# Tuning an antibody against a Treponema DUF4160 domain-containing protein

The target is a DUF4160 domain-containing protein from Treponema: MPELKRFDGIVIYLMFNDIKHHNKPHVHVFYGEFRASVAIDGTILAGEMPAKQLKSVQNWLKRNEEKAYAAWNLAVQNKHFDKIDS

The starting antibody Fv, numbered sequentially along each chain (H: marks heavy, L: marks light, and target residues have no prefix): VH: QVQLVQSGAEVKKPGASVKVSCKASGYTFLDYGIHWVRQAPGQGLEWMGYISPRDGSTKYAQNFQDRVTMTRDTSISTAYMELSRLRSDDTAVYYCARNDEDLFKRAFAYWGQGTTVTVSS VL: DIVMSQSPSSLSASVGDRVTITCKSSQSIYDAVFEMDALAWYQQKPGKSPKLLIYWASNLESGVPDRFSGSGSGTDFTLTISSLQPEDFATYYCQQYLKGTTFGQGTKLEIK

Modelled complex:
């Protein structure tokens, strides 16, 4: 599963063809045993995340909004996308 | 390359405690939780609990809640499981385990070699 | 806790046989985050640590022969070995990882 970004124990990744149950642009996030689907606008769609790490993810998505939407659009078309370094 | 290496076999008397270590190598220790699973002779696998190395938070299986303590030392990439007030039915092989690098999988891809703990008078 | 019940407890079979082992959970183990059933299968030989075979009910772990397959959904799951080989004689465990984790009691597969 392609990783988009990793920092502070948080892993953000995209699933190819991930449009079955959530049409809203989103990423999948791990922290330890916690997992969540987070919309690029910062809304939690499913799962849970500790408050500090969720805030970090939301801040990262806000800073990288355009790149995240671009990566999501490629992923849902089953196309290659690059990691986001910023 | 990922390795989980456990401490050696132990023989204990009823009422004592045992502390088993699990030293991790070949990956970033803080990024993955360590689970503990035991297996009594001729029996199945029994999950005991989990520790997050980053913040030390734990979750214990209900039937171990009163007797188990899981800790870690991040400076040496080592997790510990301590079981107190030992009984003869605590005789088992104790494993540490970690999930795959692909966190999506969530299943245990890496296992320590196991530590035999024998509790006898 | 989610209880995992395996059937049968033991099984005798010959090389070349098709073998099925079932696992039933006490409640649904469907994970809404990943939209899949949180079930794994493990193989364990005497004196060895368990080896992961199947994750998310039907996905084959890398390096596992394709004679192994997993199926099922919700609460009812099956591990199938399509043509049994000598190295497949072992004990097999299912595991749920939706809420904490619990293992089935195991199915011992013996050579006939």
């Amino acid at each position: 599963m392609p990783e988009l970004k990793r920092f502070d124990g948080i892993v953000i990744y995209l699933m190819f063809n991930d449009i079955k149950h959530h049409n809203k642009p989103h990423v999948h996030v791990f922290y330890g045993e916690f997992r969540a689907s987070v919309a690029i606008d910062g809304t939690i769609l499913a799962g849970e995340m500790p408050a500090k790490q969720l805030k970090s993810v939301q801040n990262w998505l806000k800073r990288n909004e355009e790149k995240a939407y671009a990566a999501w659009n490629l992923a849902v078309q089953n196309k290659h996308f690059d990691k986001i370094d910023s | 390359q990922v390795q989980l290496v456990q401490s050696g076999a132990e023989v204990k008397k009823p009422g004592a405690s045992v502390k088993v270590s699990c030293k991790a190598s070949g990956y970033t220790f803080l990024d993955y939780g360590i689970h503990w699973v035991r297996q009594a002779p001729g029996q199945g696998l029994e999950w005991m609990g989990y520790i997050s190395p980053r913040d030390g938070s734990t979750k214990y299986a209900q039937n171990f809640q009163d007797r188990v303590t899981m800790t870690r030392d991040t400076s040496i990439s080592t997790a510990y499981m301590e079981l107190s007030r030992l009984r003869s039915d605590d005789t088992a092989v104790y494993y540490c385990a970690r999930n795959d690098e692909d966190l999506f999988k969530r299943a245990f891809a890496y296992w320590g070699q196991g530590t035999t703990v024998t509790v006898s008078s | 806790d989610i209880v995992m019940s395996q059937s049968p407890s033991s099984l005798s079979a010959s090389v070349g046989d098709r073998v099925t082992i079932t696992c039933k959970s006490s409640q649904s183990i469907y994970d809404a985050v990943f939209e899949m059933d949180a079930l794994a299968w493990y193989q364990q030989k005497p004196g060895k640590s368990p080896k992961l075979l199947i994750y998310w009910a039907s996905n084959l772990e890398s390096g596992v022969p394709d004679r192994f397959s997993g199926s099922g959904s919700g609460t009812d799951f099956t591990l199938t070995i399509s043509s049994l080989q000598p190295e497949d004689f072992a004990t097999y465990y299912c595991q749920q990882y939706l809420k904490g984790t619990t293992f089935g009691q195991g199915t011992k597969l013996e050579i006939k």

Nothing here is measured in a lab: every structure is computed, and every effect is judged from the predicted interface.

## The loops around target R35

Round 1 tries H:Y32T/H:R106K. H:Y32 grazes target R6, while H:R106 rests against R35 despite their shared positive charge. Is this variant going to bind the target worse?

Result: Yes, it is predicted to bind worse. No reliable binding pose emerges, so there are no new contacts to interpret, and neither mutation can be blamed alone.

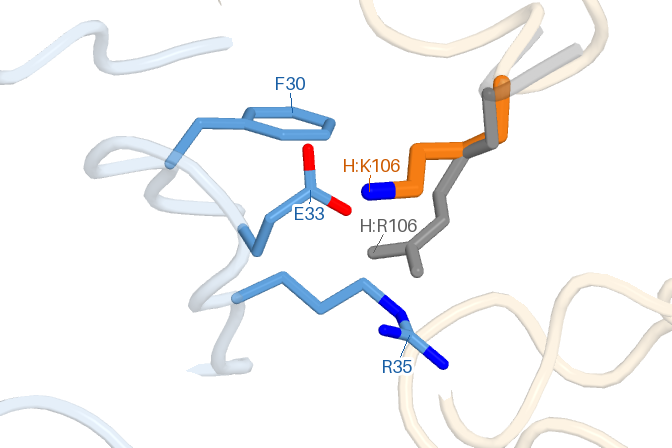
H:R106K near target F30, E33 and R35, with the old side chain gray, the new one orange and target residues blue. Each close-up shows one of several predicted models, with close polar atoms joined by dashes; a bond that most other predictions lack is treated as absent in the text.

Round 2 tries L:V33Q/L:L98Y. L:V33 nestles against R35, A36 and A46, and L:L98 just reaches R35. In which direction does the pair shift affinity?

Result: Downward; predicted affinity drops. The antibody cannot be placed with confidence. A long, polar glutamine may fit poorly beside two target alanines, though the tyrosine could also be responsible.

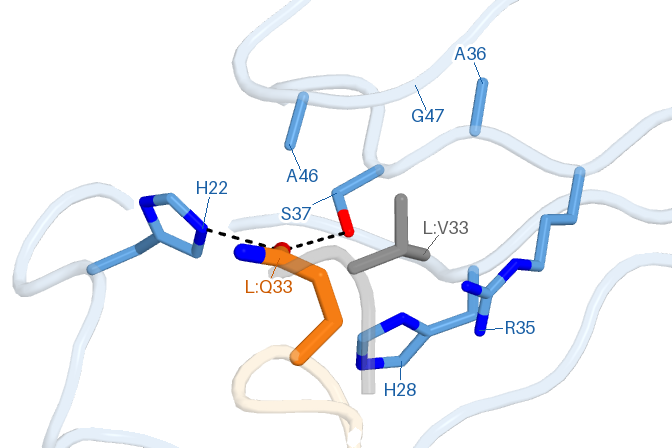
L:V33Q with target H22, H28, R35, A36, S37, A46 and G47.

Round 3, H:R106W/L:V33L, replaces two residues that lean on R35, the valine also meeting A36 and A46. Is this variant a weaker or stronger partner?

Result: Weaker, the prediction suggests. Again the pose is uncertain. Added bulk around R35 is one possible cause, but no contacts confirm it.

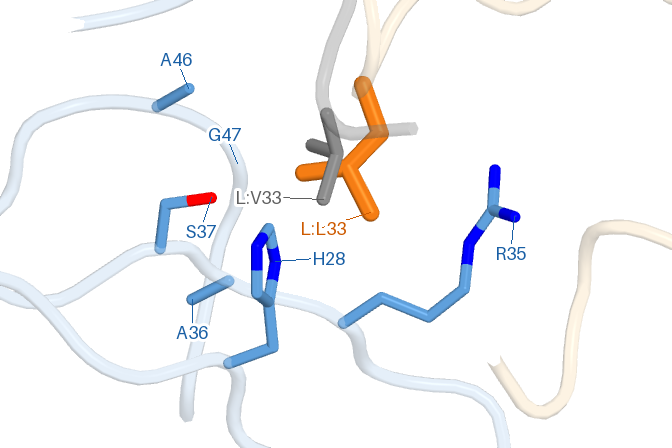
L:V33L with target H28, R35, A36, S37, A46 and G47.

## Along the target from F30 to R35

Round 4 makes H:Y50D/H:D55L in CDR-H2. H:Y50 lies against E33, and H:D55 brushes Y31. What happens to affinity?

Result: Predicted affinity holds about steady, and the starting design stays. H:D50 puts a negative charge near E33, while H:L55 settles against Y31 and H:K59 gains a salt bridge to E33. The repulsion and the new contacts may cancel out.

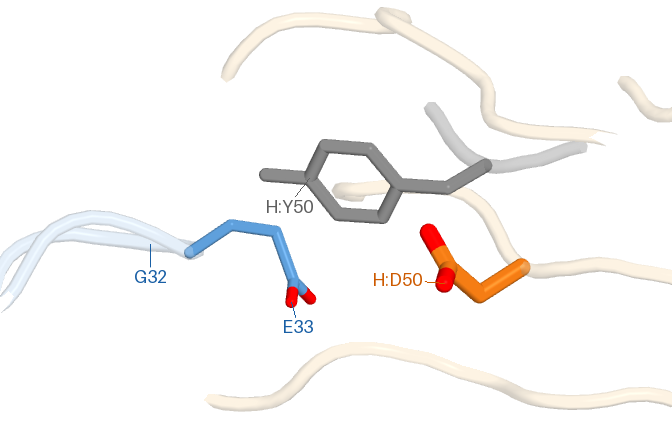
H:Y50D beside target G32 and E33.

Round 5 makes H:R106M alone, removing the positive charge that sits against R35. Should it be considered a gain-of-binding variant?

Result: No, it is predicted to lose binding. Without a trustworthy pose, contacts cannot say why. Removing an apparent charge conflict is not enough in this design.

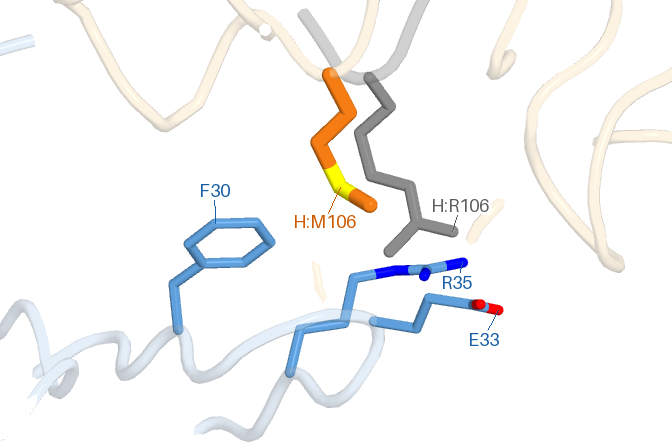
H:R106M near target F30, E33 and R35.

Round 6 tries H:G33T/L:F34M. H:G33 has no stable contact with the target, while the ring of L:F34 meets F30 and R35. Will the pair let the antibody engage more strongly?

Result: Yes, far more strongly in the prediction, and this becomes the best design so far. H:T33 rests on E33 and hydrogen bonds to it, while L:M34 keeps F30 but leaves R35. Nearby, H:F104 gains contact with F30 and H:R106 forms a salt bridge with E33. Better engagement of E33 and F30 plausibly explains the gain, which belongs to the pair.

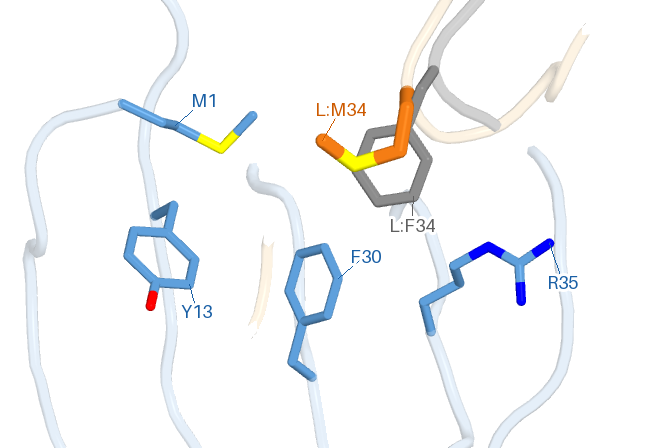
L:F34M with target M1, Y13, F30 and R35.

Round 7 adds H:F104W/L:M34Y to that design. H:F104 sits among M1, Y13 and F30, and L:M34 touches F30. Is this variant going to bind worse?

Result: Yes, modelled binding is worse. H:W104 keeps those neighbors and hydrogen bonds to the M1 backbone, while L:Y34 reaches M1, F30 and R35. The extra contacts do not explain the loss; perhaps two larger side chains crowd one patch.

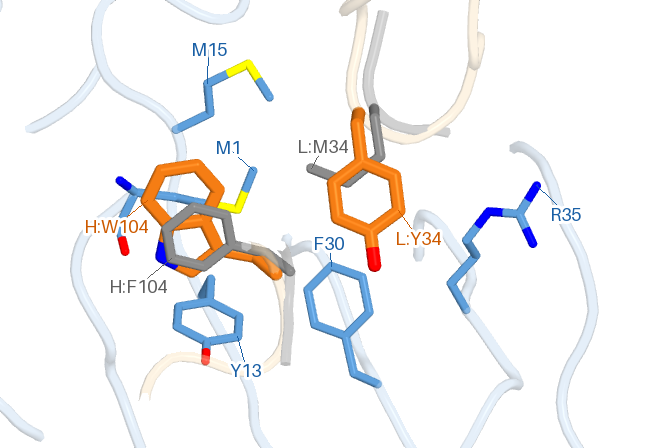
L:M34Y and H:F104W with target M1, Y13, M15, F30 and R35.

## The heavy chain at target Y31 and E33

Round 8 makes H:R54K, keeping the charge of an arginine that lies against Y31. Which way does affinity move?

Result: Downward; the predicted drop is large. H:K54 finds no lasting contact with the target. Arginine's flat guanidinium group suits an aromatic neighbor, and lysine's compact amine probably cannot stand in for it.

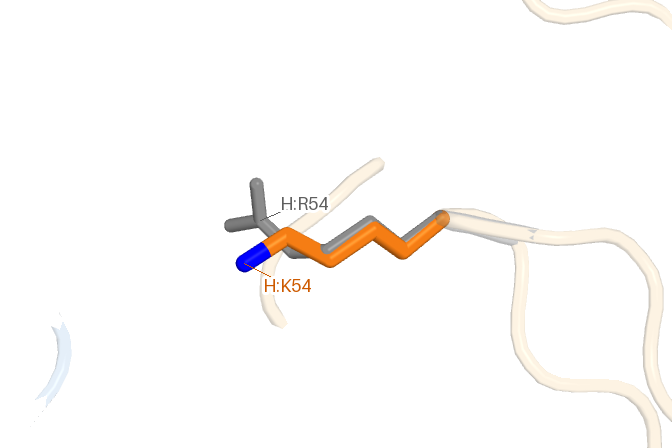
H:R54K, with the old binder laid onto the new pose.

Round 9 tries H:T33V/H:R106G. H:T33 touches and hydrogen bonds to E33, while H:R106 forms a salt bridge with E33 and leans on R35. Is this a weaker or stronger partner?

Result: Weaker, by the prediction. H:V33 shifts to G32, and H:G106 loses touch with the target. H:H35 gains packing against E33 and L:Y97 a backbone hydrogen bond to R35, but H:L103 loses its backbone hydrogen bond to Y13, and H:F104 also leaves Y13. Removing polar partners of E33 likely contributes.

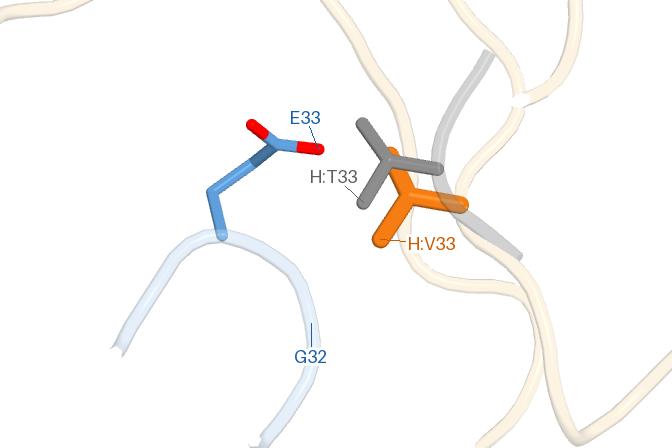
H:T33V beside target G32 and E33.

Round 10, H:Y50K, puts a positive charge where a tyrosine rests on E33. What happens to affinity?

Result: Computed affinity falls. H:K50 stays against E33 and forms a salt bridge, but H:H35 loses its hydrogen bond to that glutamate. The lysine may be disturbing a network that already serves E33 well.

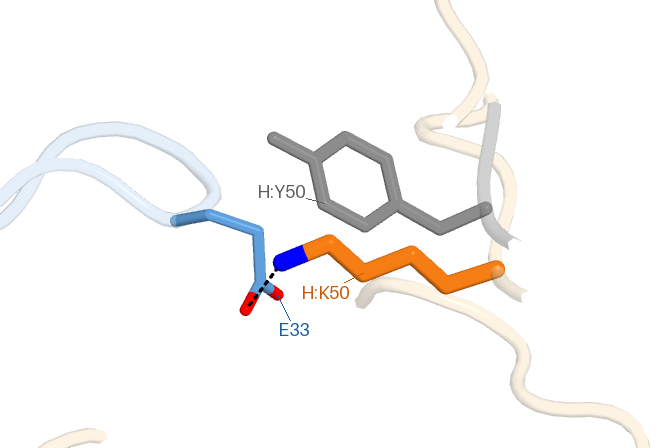
H:Y50K beside target E33.

## CDR-H3 and the target's N-terminal region

Round 11, H:F104Y, adds a hydroxyl to the ring lying among M1, Y13 and F30. Should this count as a gain-of-binding variant?

Result: Yes, it gains predicted binding and joins the best design so far. H:Y104 keeps the packing and hydrogen bonds to the M1 backbone, while L:M34 picks up M15. Tyrosine seems to offer the bond that tryptophan makes in round 7, with less bulk.

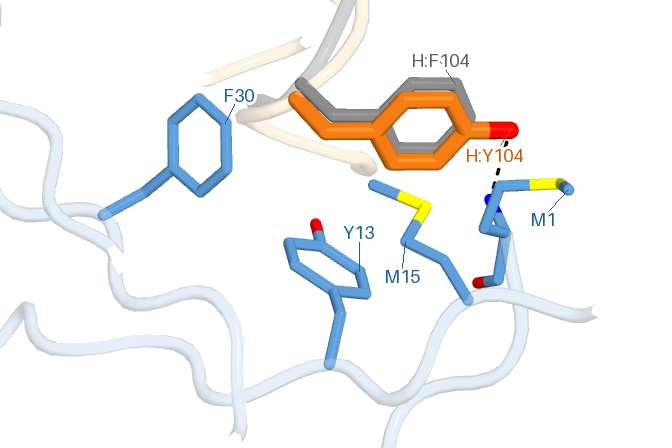
H:F104Y with target M1, Y13, M15 and F30.

Round 12 makes H:E101L, replacing a residue that has a backbone hydrogen bond to R6. Will the antibody engage more strongly?

Result: No, it is expected to engage less strongly. H:L101 only skims R6, and L:M34 loses M15. Although the lost bond involves backbone, the glutamate may help position the loop near the positive R6.

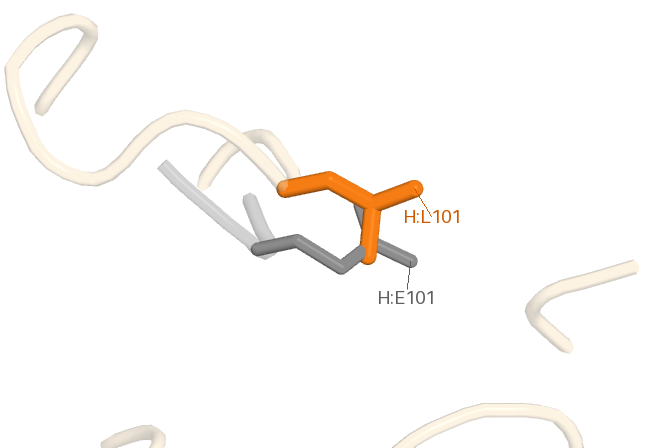
H:E101L, with no target residue close enough to draw.

## Both chains around target E33 and R35

Round 13 tries H:S52N/L:L98V. H:S52 makes no consistent contact, and L:L98 grazes R35. In which direction does affinity shift?

Result: Upward; predicted affinity rises, and both mutations are carried forward. H:N52 lightly meets Y31 and G32, L:V98 makes a backbone hydrogen bond to R35, and H:H35 settles against E33. The H:T33 hydrogen bond to E33 and the L:M34 contact with M15 disappear. The smaller valine may let its loop approach R35, but its share is not isolated.

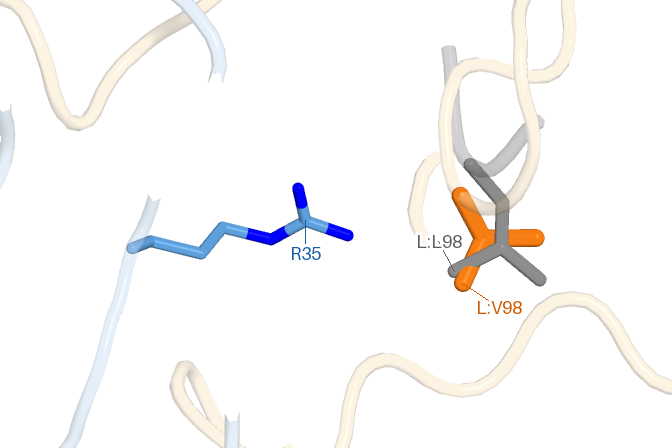
L:L98V beside target R35.

Round 14, H:T33K/L:V98R, adds positive charges where H:T33 touches E33 and L:V98 has its backbone bond to R35. Is this a weaker or stronger partner?

Result: Far weaker, as modelled. H:K33 meets G32 and forms a salt bridge with E33, and H:Y50 gains a hydrogen bond to E33. However, H:H35 loses its hold on E33, H:R54 loses a hydrogen bond to the D8 backbone, and L:R98 sits near the positive R35. Repulsion and a disrupted network probably outweigh the gains.

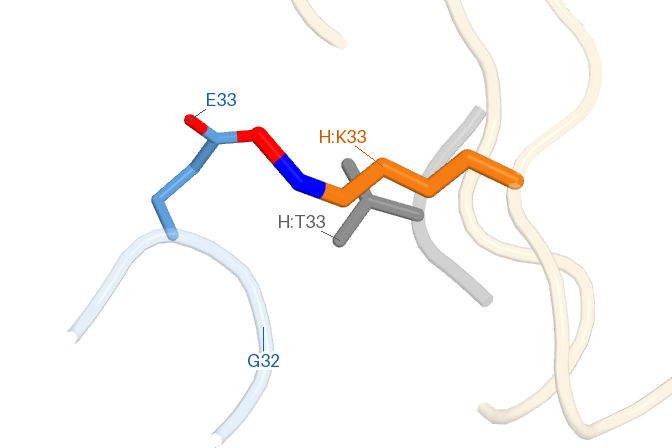
H:T33K beside target G32 and E33.

Round 15 repeats H:R106M in the best design so far, where the arginine pairs with E33 and presses against R35. What happens to affinity here?

Result: Predicted affinity holds about steady, so arginine stays. H:M106 lies against F30 and R35, and H:D31 gains G9, while H:T33 leaves E33 and H:Y104 loses its bond to M1. New packing and less repulsion may offset the lost salt bridge. The contrast with round 5 shows how a mutation's effect can depend on the rest of the design.

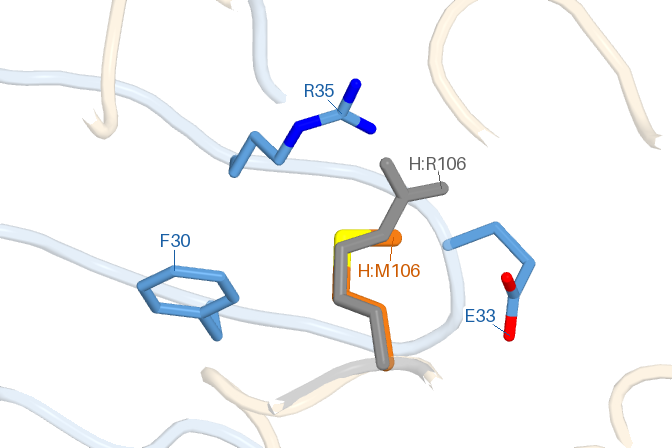
H:R106M with target F30, E33 and R35.

## CDR-L1 and the edges of the site

Round 16 makes L:A57V in CDR-L2, where the alanine has no stable target contact. Is this a gain-of-binding variant?

Result: No, the predicted effect is neutral, and the mutation is not kept. Valine also stays clear of the target, which probably explains why.

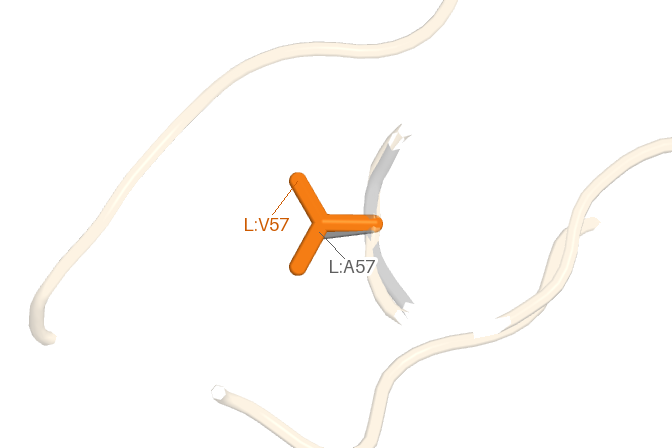
L:A57V, with no target residue close enough to draw.

Round 17 tries L:Y30F/L:D31F. L:Y30 makes no lasting contact, while L:D31 lies against R35 in a salt bridge. Will the antibody engage more strongly?

Result: No, less strongly in the prediction. Neither phenylalanine holds on to the target. L:M34 gains contact with R35, but H:R106 moves off it and L:V33 loses A36. The missing salt bridge is the likeliest cause, though the mutations are not tested separately.

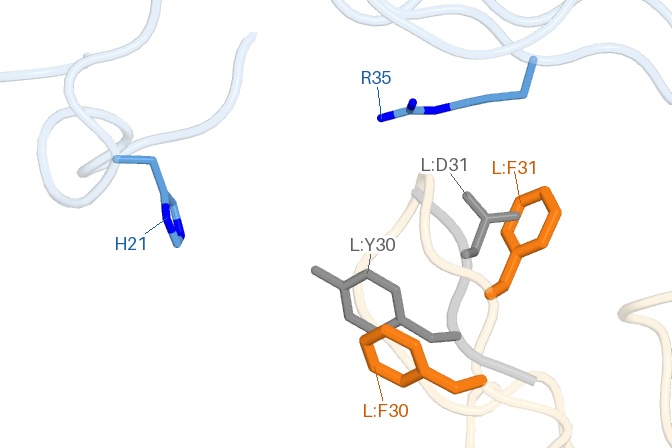
L:D31F and L:Y30F with target H21 and R35.

Round 18 makes H:L30I in CDR-H1, at a leucine without consistent target contact. Is this variant going to bind worse?

Result: No, it is predicted to bind about equally, and leucine stays. Isoleucine finds no contact either, so the interface is probably little changed.

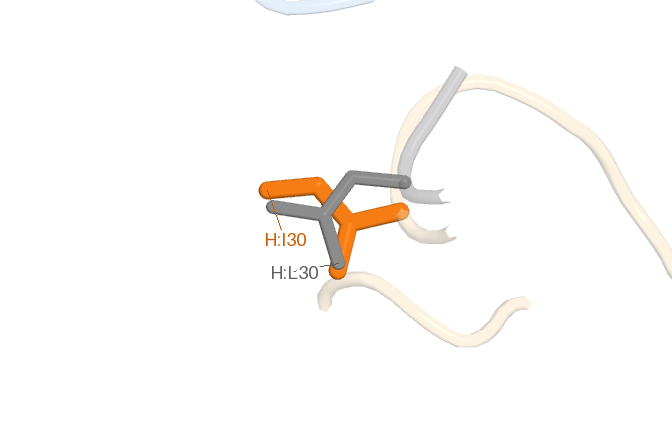
H:L30I, with no target residue close enough to draw.

## What this target wants from a binder

The best design overall comes from round 13. It carries H:G33T/H:S52N/H:F104Y/L:F34M/L:L98V, has a confidently modelled interface, and is predicted to bind far better than the start.

Its sequence: VH: QVQLVQSGAEVKKPGASVKVSCKASGYTFLDYTIHWVRQAPGQGLEWMGYINPRDGSTKYAQNFQDRVTMTRDTSISTAYMELSRLRSDDTAVYYCARNDEDLYKRAFAYWGQGTTVTVSS VL: DIVMSQSPSSLSASVGDRVTITCKSSQSIYDAVMEMDALAWYQQKPGKSPKLLIYWASNLESGVPDRFSGSGSGTDFTLTISSLQPEDFATYYCQQYVKGTTFGQGTKLEIK

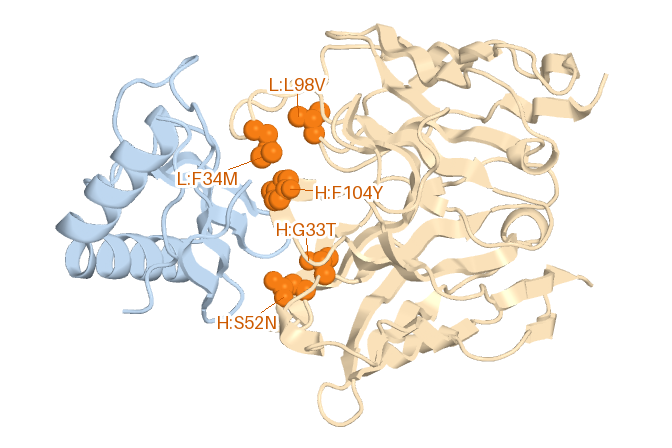
The final complex, with the target pale blue, the binder pale orange and side chains that differ from the start as orange spheres.

The predictions favor nonpolar and aromatic cover around target F30. H:L103 covers V11 and F30, L:M34 meets M1 and F30, and tyrosine at H:104 packs among M1, Y13 and F30 while bonding to the M1 backbone. They also favor arginine at H:54, against D8 and Y31, and glutamate at H:101, near R6.

Target E33 is best served by a mixed group of H:T33, H:H35, H:Y50 and H:R106, although methionine does about as well at H:106 in the final design. Around R35, the favored set is an acid at L:31 and compact valines at L:33 and L:98, with the caveat that all three are changed only in paired mutations.

The predictions discourage lysine at H:54, extra positive charge beside R35, and enlarging H:104 and L:34 together. They also give no support to adding lysines beside E33: at both H:33 and H:50, the new salt bridge comes with a lost H:H35 hydrogen bond and weaker predicted binding.